The target is a DUF1433 domain-containing protein from Bacillales.

Target sequence: MLRRILLLVLAALILQGCNDMSKEEKEEIVEKSTESAVQYFKEQKGWNVVINEHEFTDRTDGTEIFLFGYEKGNKDNKVHAMVNFAEGKYEVSLIGFDEDK

Starting nanobody, numbered sequentially along the chain: EVQLVESGGGLVKPGGSLRLSCAASGFISGIKEMAWFRQAPGKEREFVSAITKGGLLFYVDSVKGRFTISRDNAKNSLYLQMNSLRAEDTAVYYCAAGNGGPDLLEEYDYWGQGTLVTVSS

This is the structural model for those sequences.
């Protein structure tokens, strides 16, 4: 019923990219992706990071988001992460950081 | 015009290490990033790691913690230290140079001929 119409709309939005997702959907993706990236940097580097910017991308059918931030207490350590949010999974696919750290 | 030549590939057992080198020559001053990609038999070429001119390092998740990219600007060389190697790391490894984005294969204009890494018991 209403949920089927919403799913059909989301399927059409995939053809137009992620800009057609609702504000609430985008906010949830940002929140969950940030959680995954923060955990990833903690586990892999021992860093507590702050994510303060994001960019949705057309890559992989609009199911990836770039995250940008820095290590808490060390703003010179800029960090990047890409998170794949397809199928309700929030998996870090790559990371970036400053070579001096 | 940029020329790239990889070396250092070989046969190693799982858990072993290899260090790949890429010597760059030509007009490299205009290059914004250099990268390693790899291609396993029957698979598409995939991003491994990159370093930007400004010093940002990028790694695909599958190699994080095991591989380290580095460079020597005086020698115009790019390196990939590969530790804790696994069978799934078996591939031809390519050095690439470009300007468009660190992990986007289509944004790399210059490629080496590749060096084979085989991880096998």
């Amino acid at each position: 019923m209403l949920r089927r119409i919403l799913l059909l709309v989301l399927a059409a939005l995939i053809l137009q990219g992620c800009n057609d997702m609702s504000k609430e959907e985008k906010e949830e993706i940002v929140e969950k992706s940030t959680e995954s990236a923060v955990q990833y940097f903690k586990e892999q580097k021992g860093w507590n990071v702050v994510i303060n910017e994001h960019e949705f991308t057309d890559r992989t059918d609009g199911t990836e988001i770039f995250l940008f931030g820095y290590e808490k207490g060390n703003k010179d350590n800029k960090v990047h992460a890409m998170v794949n949010f397809a199928e309700g999974k929030y998996e870090v696919s790559l990371i970036g950081f400053d070579e001096d750290k | 015009e940029v020329q790239l030549v990889e070396s250092g590939g070989g046969l190693v057992k799982p858990g072993g290490s290899l260090r790949l080198s890429c010597a760059a020559s030509g007009f490299i001053s205009g290059i914004k990033e250099m990268a390693w990609f790899r291609q396993a038999p029957g698979k598409e070429r995939e991003f491994v790691s990159a370093i930007t001119k400004g010093g940002l390092l990028f790694y695909v998740d599958s190699v994080k913690g095991r591989f380290t990219i580095s460079r020597d600007n005086a020698k115009n060389s790019l390196y990939l230290q590969m530790n804790s190697l696994r069978a799934e790391d078996t591939a031809v490894y390519y050095c690439a140079a470009g300007n468009g984005g660190p992990d986007l294969l289509e944004e790399y204009d210059y490629w080496g001929q590749g060096t084979l890494v085989t991880v096998s018991s």

All structures and binding effects described here are computational predictions, not experimental measurements.

Next to the starting design, the p.Glu33Tyr+p.Phe58Tyr variant is predicted to bind the target far better. In CDR2, Phe58 lies against target strand residues His80, Leu94 and Gly96. Tyrosine keeps this packing, extends it to target Ile95 and adds a hydrogen bond to His80. Position 33, in CDR1, has no stable target contact before or after. Elsewhere, binder Leu56 gains packing against target Lys78 and Phe97, and binder Pro102 against target Met82, while binder Tyr59 and Asp61 lose hydrogen bonds to target Ile95 and Tyr40, respectively. This variant alone cannot apportion the gain between the replacements, and both are carried forward.

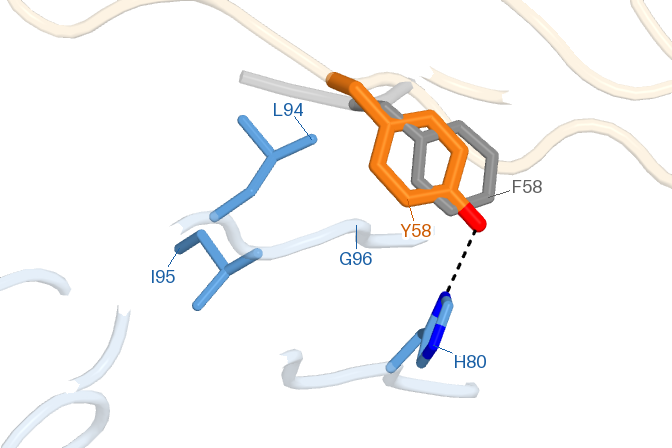
Binder replacement p.Phe58Tyr with target His80, Leu94, Ile95 and Gly96, showing the old side chain in gray, the new one in orange and target residues in blue. Dashes in these pictures mark polar contacts in a single prediction; only those that persist from model to model count as bonds in the text.

p.Glu107Asp seems to enhance predicted affinity. In CDR3, Glu107 has no lasting partner on the target, whereas aspartate forms a salt bridge with target loop residue Arg59. The charge is unchanged, so the shorter side chain probably holds the carboxylate in a more suitable place. Asp107 is retained.

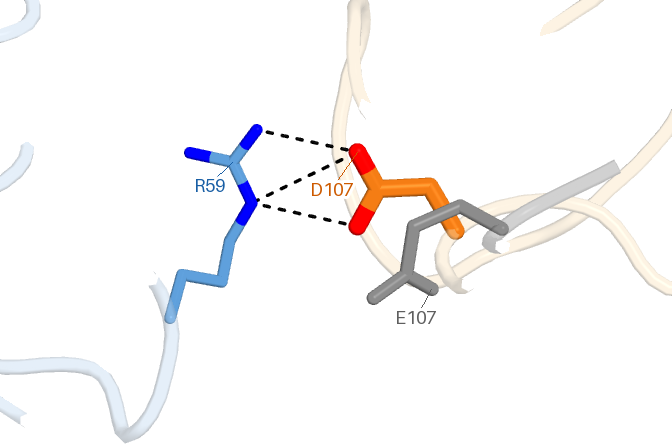
Binder replacement p.Glu107Asp with target Arg59.

The paired CDR2 replacement p.Leu57Arg+p.Tyr58Asn greatly weakens modelled binding. Beforehand, binder Leu57 makes a backbone hydrogen bond with target Phe97 and rests against target Glu99, while the Tyr58 ring covers the neighbouring strand surface. The variant cannot be placed reliably on the target, so its contacts are unknown. Loss of the ring is a plausible cause, but the arginine may also contribute. Neither replacement is kept.

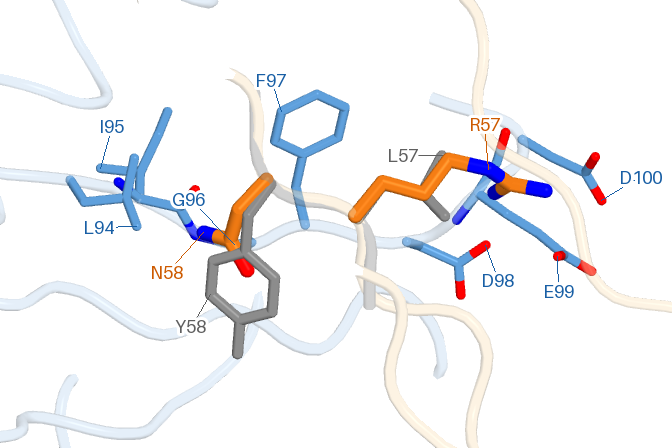
Binder replacements p.Leu57Arg+p.Tyr58Asn, superimposed on the earlier design's pose, with target residues Leu94 through Asp100.

Against the target, the p.Gly100Lys variant is predicted to perform on par with the best design so far. Glycine and lysine at this CDR3 position both only graze target Arg59 and Phe66, which suggests that the longer side chain finds room but no useful partner. Gly100 stays.

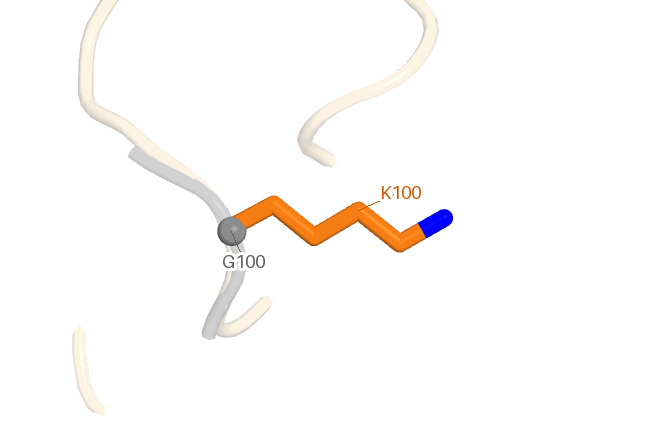
Binder replacement p.Gly100Lys, with no target residue near enough to be drawn.

p.Leu56Asn is of interest because it severely impairs computed binding. In CDR2, Leu56 packs against target Lys78 and Phe97. Asparagine still touches Phe97 but exchanges the Lys78 packing for a hydrogen bond to that residue's backbone. An aromatic ring and the aliphatic part of a lysine suit a nonpolar neighbour, and the new bond probably does not repay the cost of removing an amide from water. Leu56 is kept.

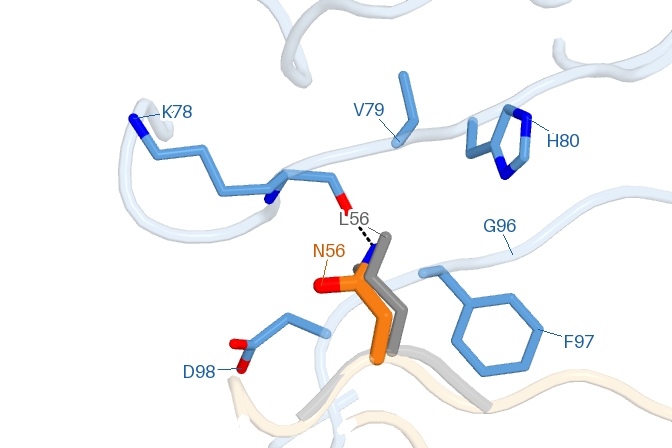
Binder replacement p.Leu56Asn with nearby target residues, including Lys78, His80 and Phe97.

Compared with the best design so far, the p.Tyr33Thr variant is expected to bind less well. In that design Tyr33 lightly brushes target Phe66 and His80, whereas threonine makes no persistent contact. Packing is lost between binder Leu56, Tyr58 and Pro102 and target Lys78, Ile95 and Met82, respectively, and the starting hydrogen bonds of binder Tyr59 and Asp61 return. This largely reverses the rearrangement in the first variant, suggesting that the large ring influences how the nanobody sits. Tyr33 remains.

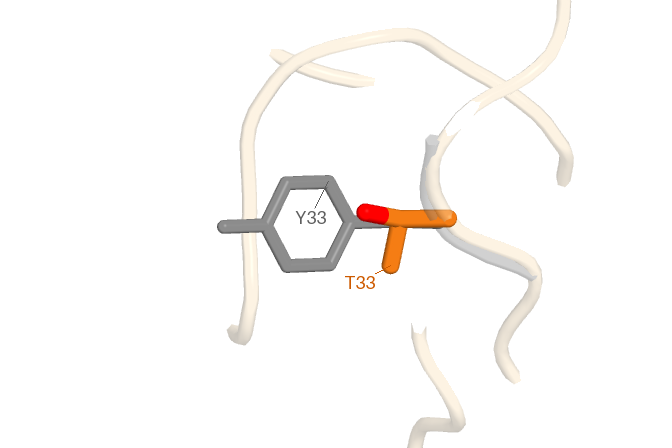
Binder replacement p.Tyr33Thr, with the earlier binder superimposed on the new pose and no target residue near enough to be drawn.

p.Leu57Val appears to raise modelled affinity. Valine preserves the backbone hydrogen bond to target Phe97 and the packing against target Glu99, and now also packs against Phe97. Beta-branched residues favor an extended backbone, which may suit a CDR2 segment that pairs with a target strand. Val57 is carried forward.

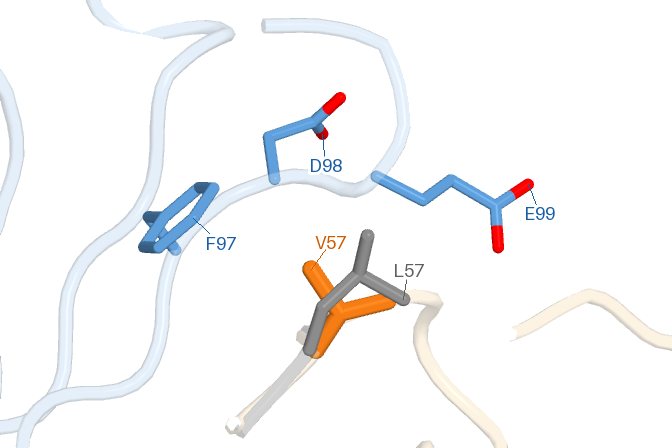
Binder replacement p.Leu57Val with target Phe97, Asp98 and Glu99.

The reversion p.Tyr58Phe in the binder weakens predicted binding. Phenylalanine maintains the packing against target His80, Leu94, Ile95 and Gly96 but lacks the hydrogen bond to His80. Because only the hydroxyl is removed, this comparison isolates its benefit and points to that bond as the likely reason. Tyr58 is retained.

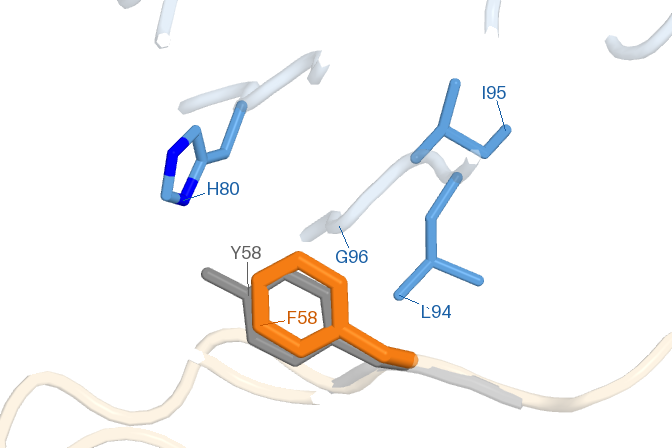
Binder replacement p.Tyr58Phe with target His80, Leu94, Ile95 and Gly96.

Against the target, the p.Tyr58His variant is computed to perform far worse than the best design so far. Histidine still hydrogen-bonds to target His80 and contacts Leu94, Ile95 and Gly96, but no longer packs against His80. Binder Pro102 gains a contact with target Phe66. A hydrogen bond alone thus seems insufficient at position 58, where the smaller, more polar ring probably covers the surface less well. The replacement is dropped.

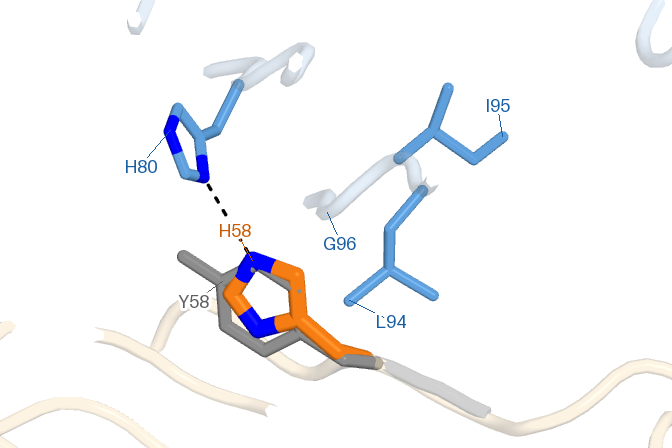
Binder replacement p.Tyr58His with target His80, Leu94, Ile95 and Gly96.

p.Asp107Arg is notable because it leaves predicted binding about the same despite reversing a charge. The salt bridge to target Arg59 gives way to one with target Asp58. With opposite charges side by side, this part of the target can apparently partner either sign. Asp107 stays in the design.

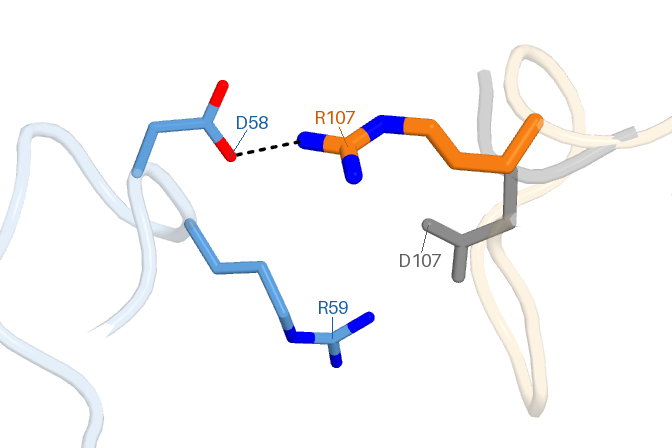
Binder replacement p.Asp107Arg with target Asp58 and Arg59.

Next to the best design so far, the p.Asp107Asn variant is predicted to bind far worse. Asparagine is close to aspartate in size but lacks the charge needed for the salt bridge to target Arg59, and no dependable model of its complex emerges. Taken with the glutamate and arginine results, this suggests that position 107 benefits from a charge placed where it can pair. Asparagine is not adopted.

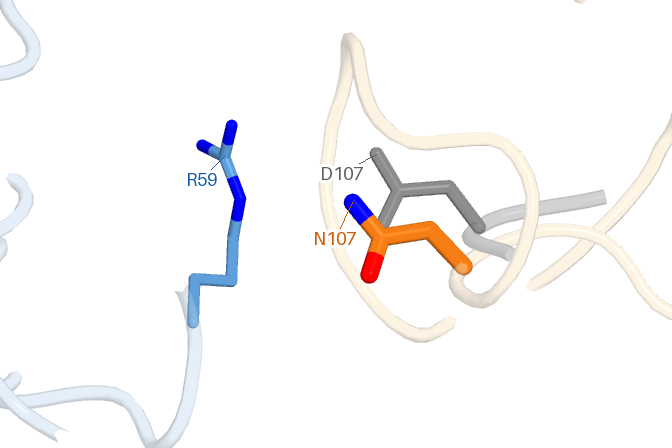
Binder replacement p.Asp107Asn with target Arg59.

p.Asp103Phe seems to diminish computed affinity sharply. In CDR3, Asp103 forms a salt bridge with target Arg59 and lies against target Leu94. Phenylalanine removes the charge and adds bulk, either of which could be responsible, but the variant's placement is too uncertain to show new contacts. Asp103 is kept.

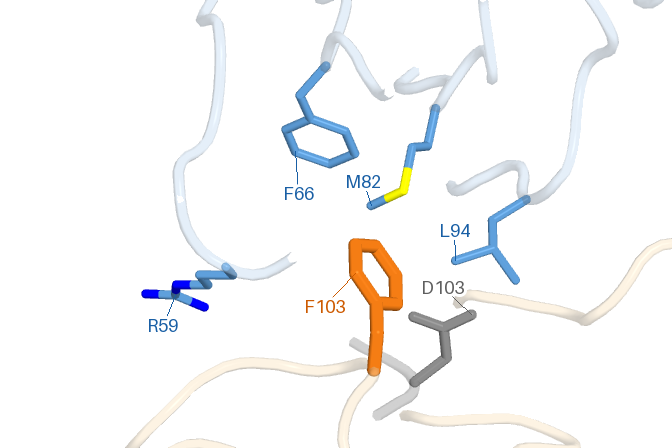
Binder replacement p.Asp103Phe with target Arg59, Phe66, Met82 and Leu94.

The double replacement p.Tyr33Pro+p.Tyr58Glu greatly weakens predicted binding. It removes both the ring that skims target Phe66 and His80 and the ring that covers target His80 and Leu94 through Gly96, and the resulting binding geometry is unresolved. Proline may distort CDR1, and glutamate would bring a charge onto a partly nonpolar surface, but their effects cannot be separated. Both tyrosines remain.

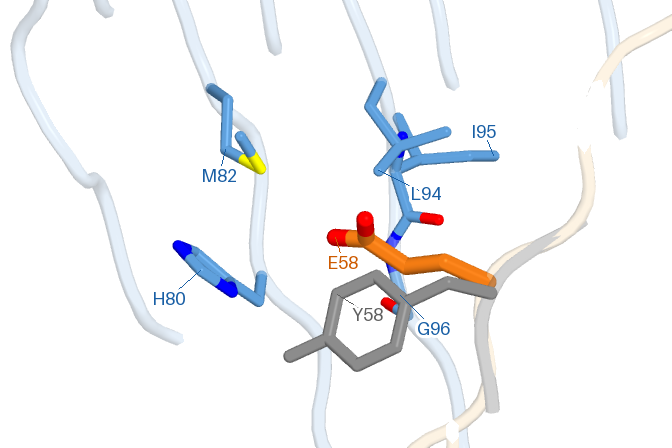
Binder replacement p.Tyr58Glu, with the variant superimposed on the earlier design's pose, beside target His80, Met82, Leu94, Ile95 and Gly96.

Against the target, the p.Gly101Ser variant is expected to fare far worse than the best design so far. In CDR3, Gly101 has only marginal contact with target Arg59, and serine is similarly peripheral to target Arg59 and Phe66. However, binder Asp107 loses its salt bridge to Arg59. Glycine allows backbone conformations that other residues disfavor, so serine may act by reshaping the loop. Gly101 is retained.

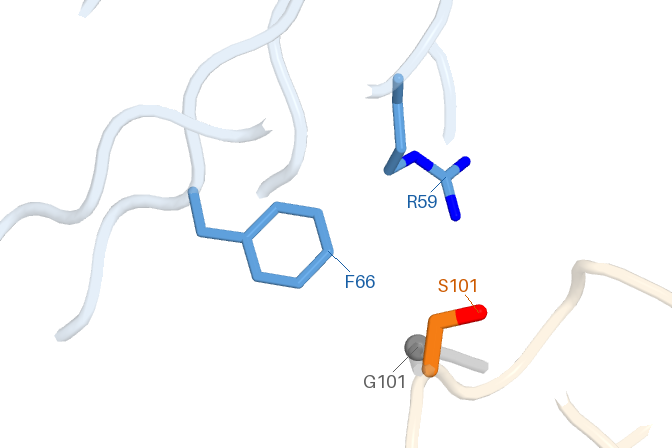
Binder replacement p.Gly101Ser with target Arg59 and Phe66.

p.Asp103Ile merits attention because it strongly impairs modelled binding. Isoleucine keeps the contact with target Leu94 but cannot form the salt bridge to target Arg59. Binder Leu56 also loses its packing against target Lys78, and binder Tyr58 against target Leu94 and Ile95. Hydrogen bonds appear from binder Tyr59 to target Ile95 and from binder Asp61 to target Tyr40 and Ser93, but apparently do not compensate. The replacement is discarded.

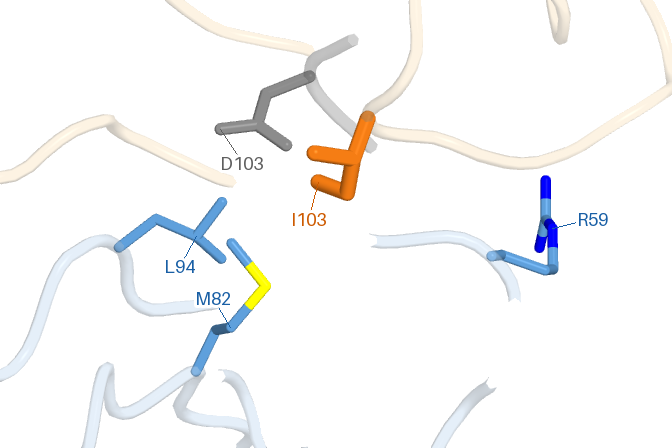
Binder replacement p.Asp103Ile with target Arg59, Met82 and Leu94.

Relative to the best design so far, the p.Asp103Leu variant is predicted to bind far more weakly. Leucine branches as aspartate does but offers no charge to target Arg59, and the complex is too uncertain for its contacts to be read. Phenylalanine, isoleucine and leucine all fare poorly here, suggesting that the salt bridge matters more than nonpolar contact with target Leu94. Asp103 stays.

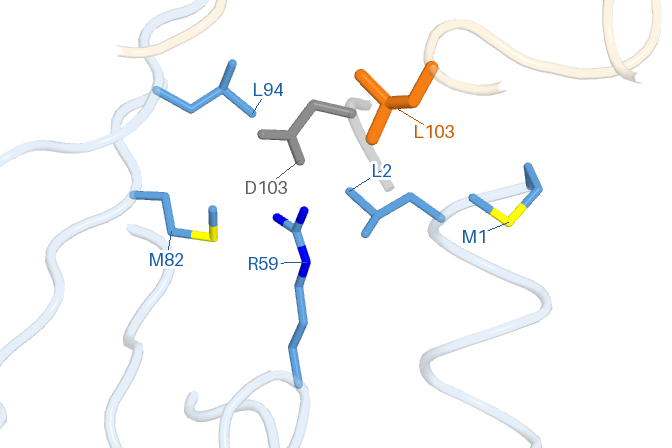
Binder replacement p.Asp103Leu with nearby target residues, including Arg59, Met82 and Leu94.

The best design overall carries p.Glu33Tyr+p.Leu57Val+p.Phe58Tyr+p.Glu107Asp. It is predicted to bind far better than the starting nanobody, and its interface is modelled with confidence.

Final sequence: EVQLVESGGGLVKPGGSLRLSCAASGFISGIKYMAWFRQAPGKEREFVSAITKGGLVYYVDSVKGRFTISRDNAKNSLYLQMNSLRAEDTAVYYCAAGNGGPDLLEDYDYWGQGTLVTVSS

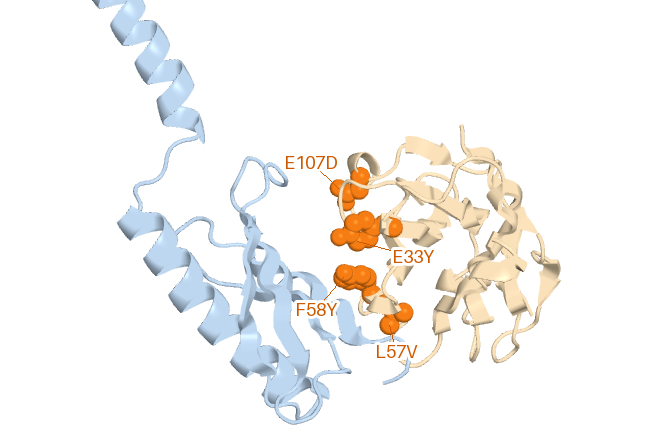
The whole final complex, with the target in pale blue, the binder in pale orange and side chains that differ from the start as orange spheres.

The predictions favor a binder that lays CDR2 along the target's strands, with backbone hydrogen bonds from binder Gly55 and Val57 to target Glu99 and Phe97, respectively. The preferred side chains are a nonpolar leucine at 56 against target Lys78 and Phe97, a compact valine at 57, and a tyrosine at 58 that both packs against and hydrogen-bonds to target His80. Binder Phe47, Tyr59 and Pro102, which were not varied, add packing across target Met82, Leu94 and Phe97. Tyrosine is favored over threonine at binder position 33, although it has little direct contact.

In CDR3, the predictions favor charge pairing with target Arg59 through Asp103 and Asp107, with binder Leu104 packed against the same residue. Arginine at 107 does comparably well, pairing with target Asp58, and position 100 tolerates lysine without gain. The binder changes to avoid are nonpolar residues at 103, asparagine at 56 or 107, serine in place of Gly101, and loss of either the hydroxyl or the six-membered ring of Tyr58.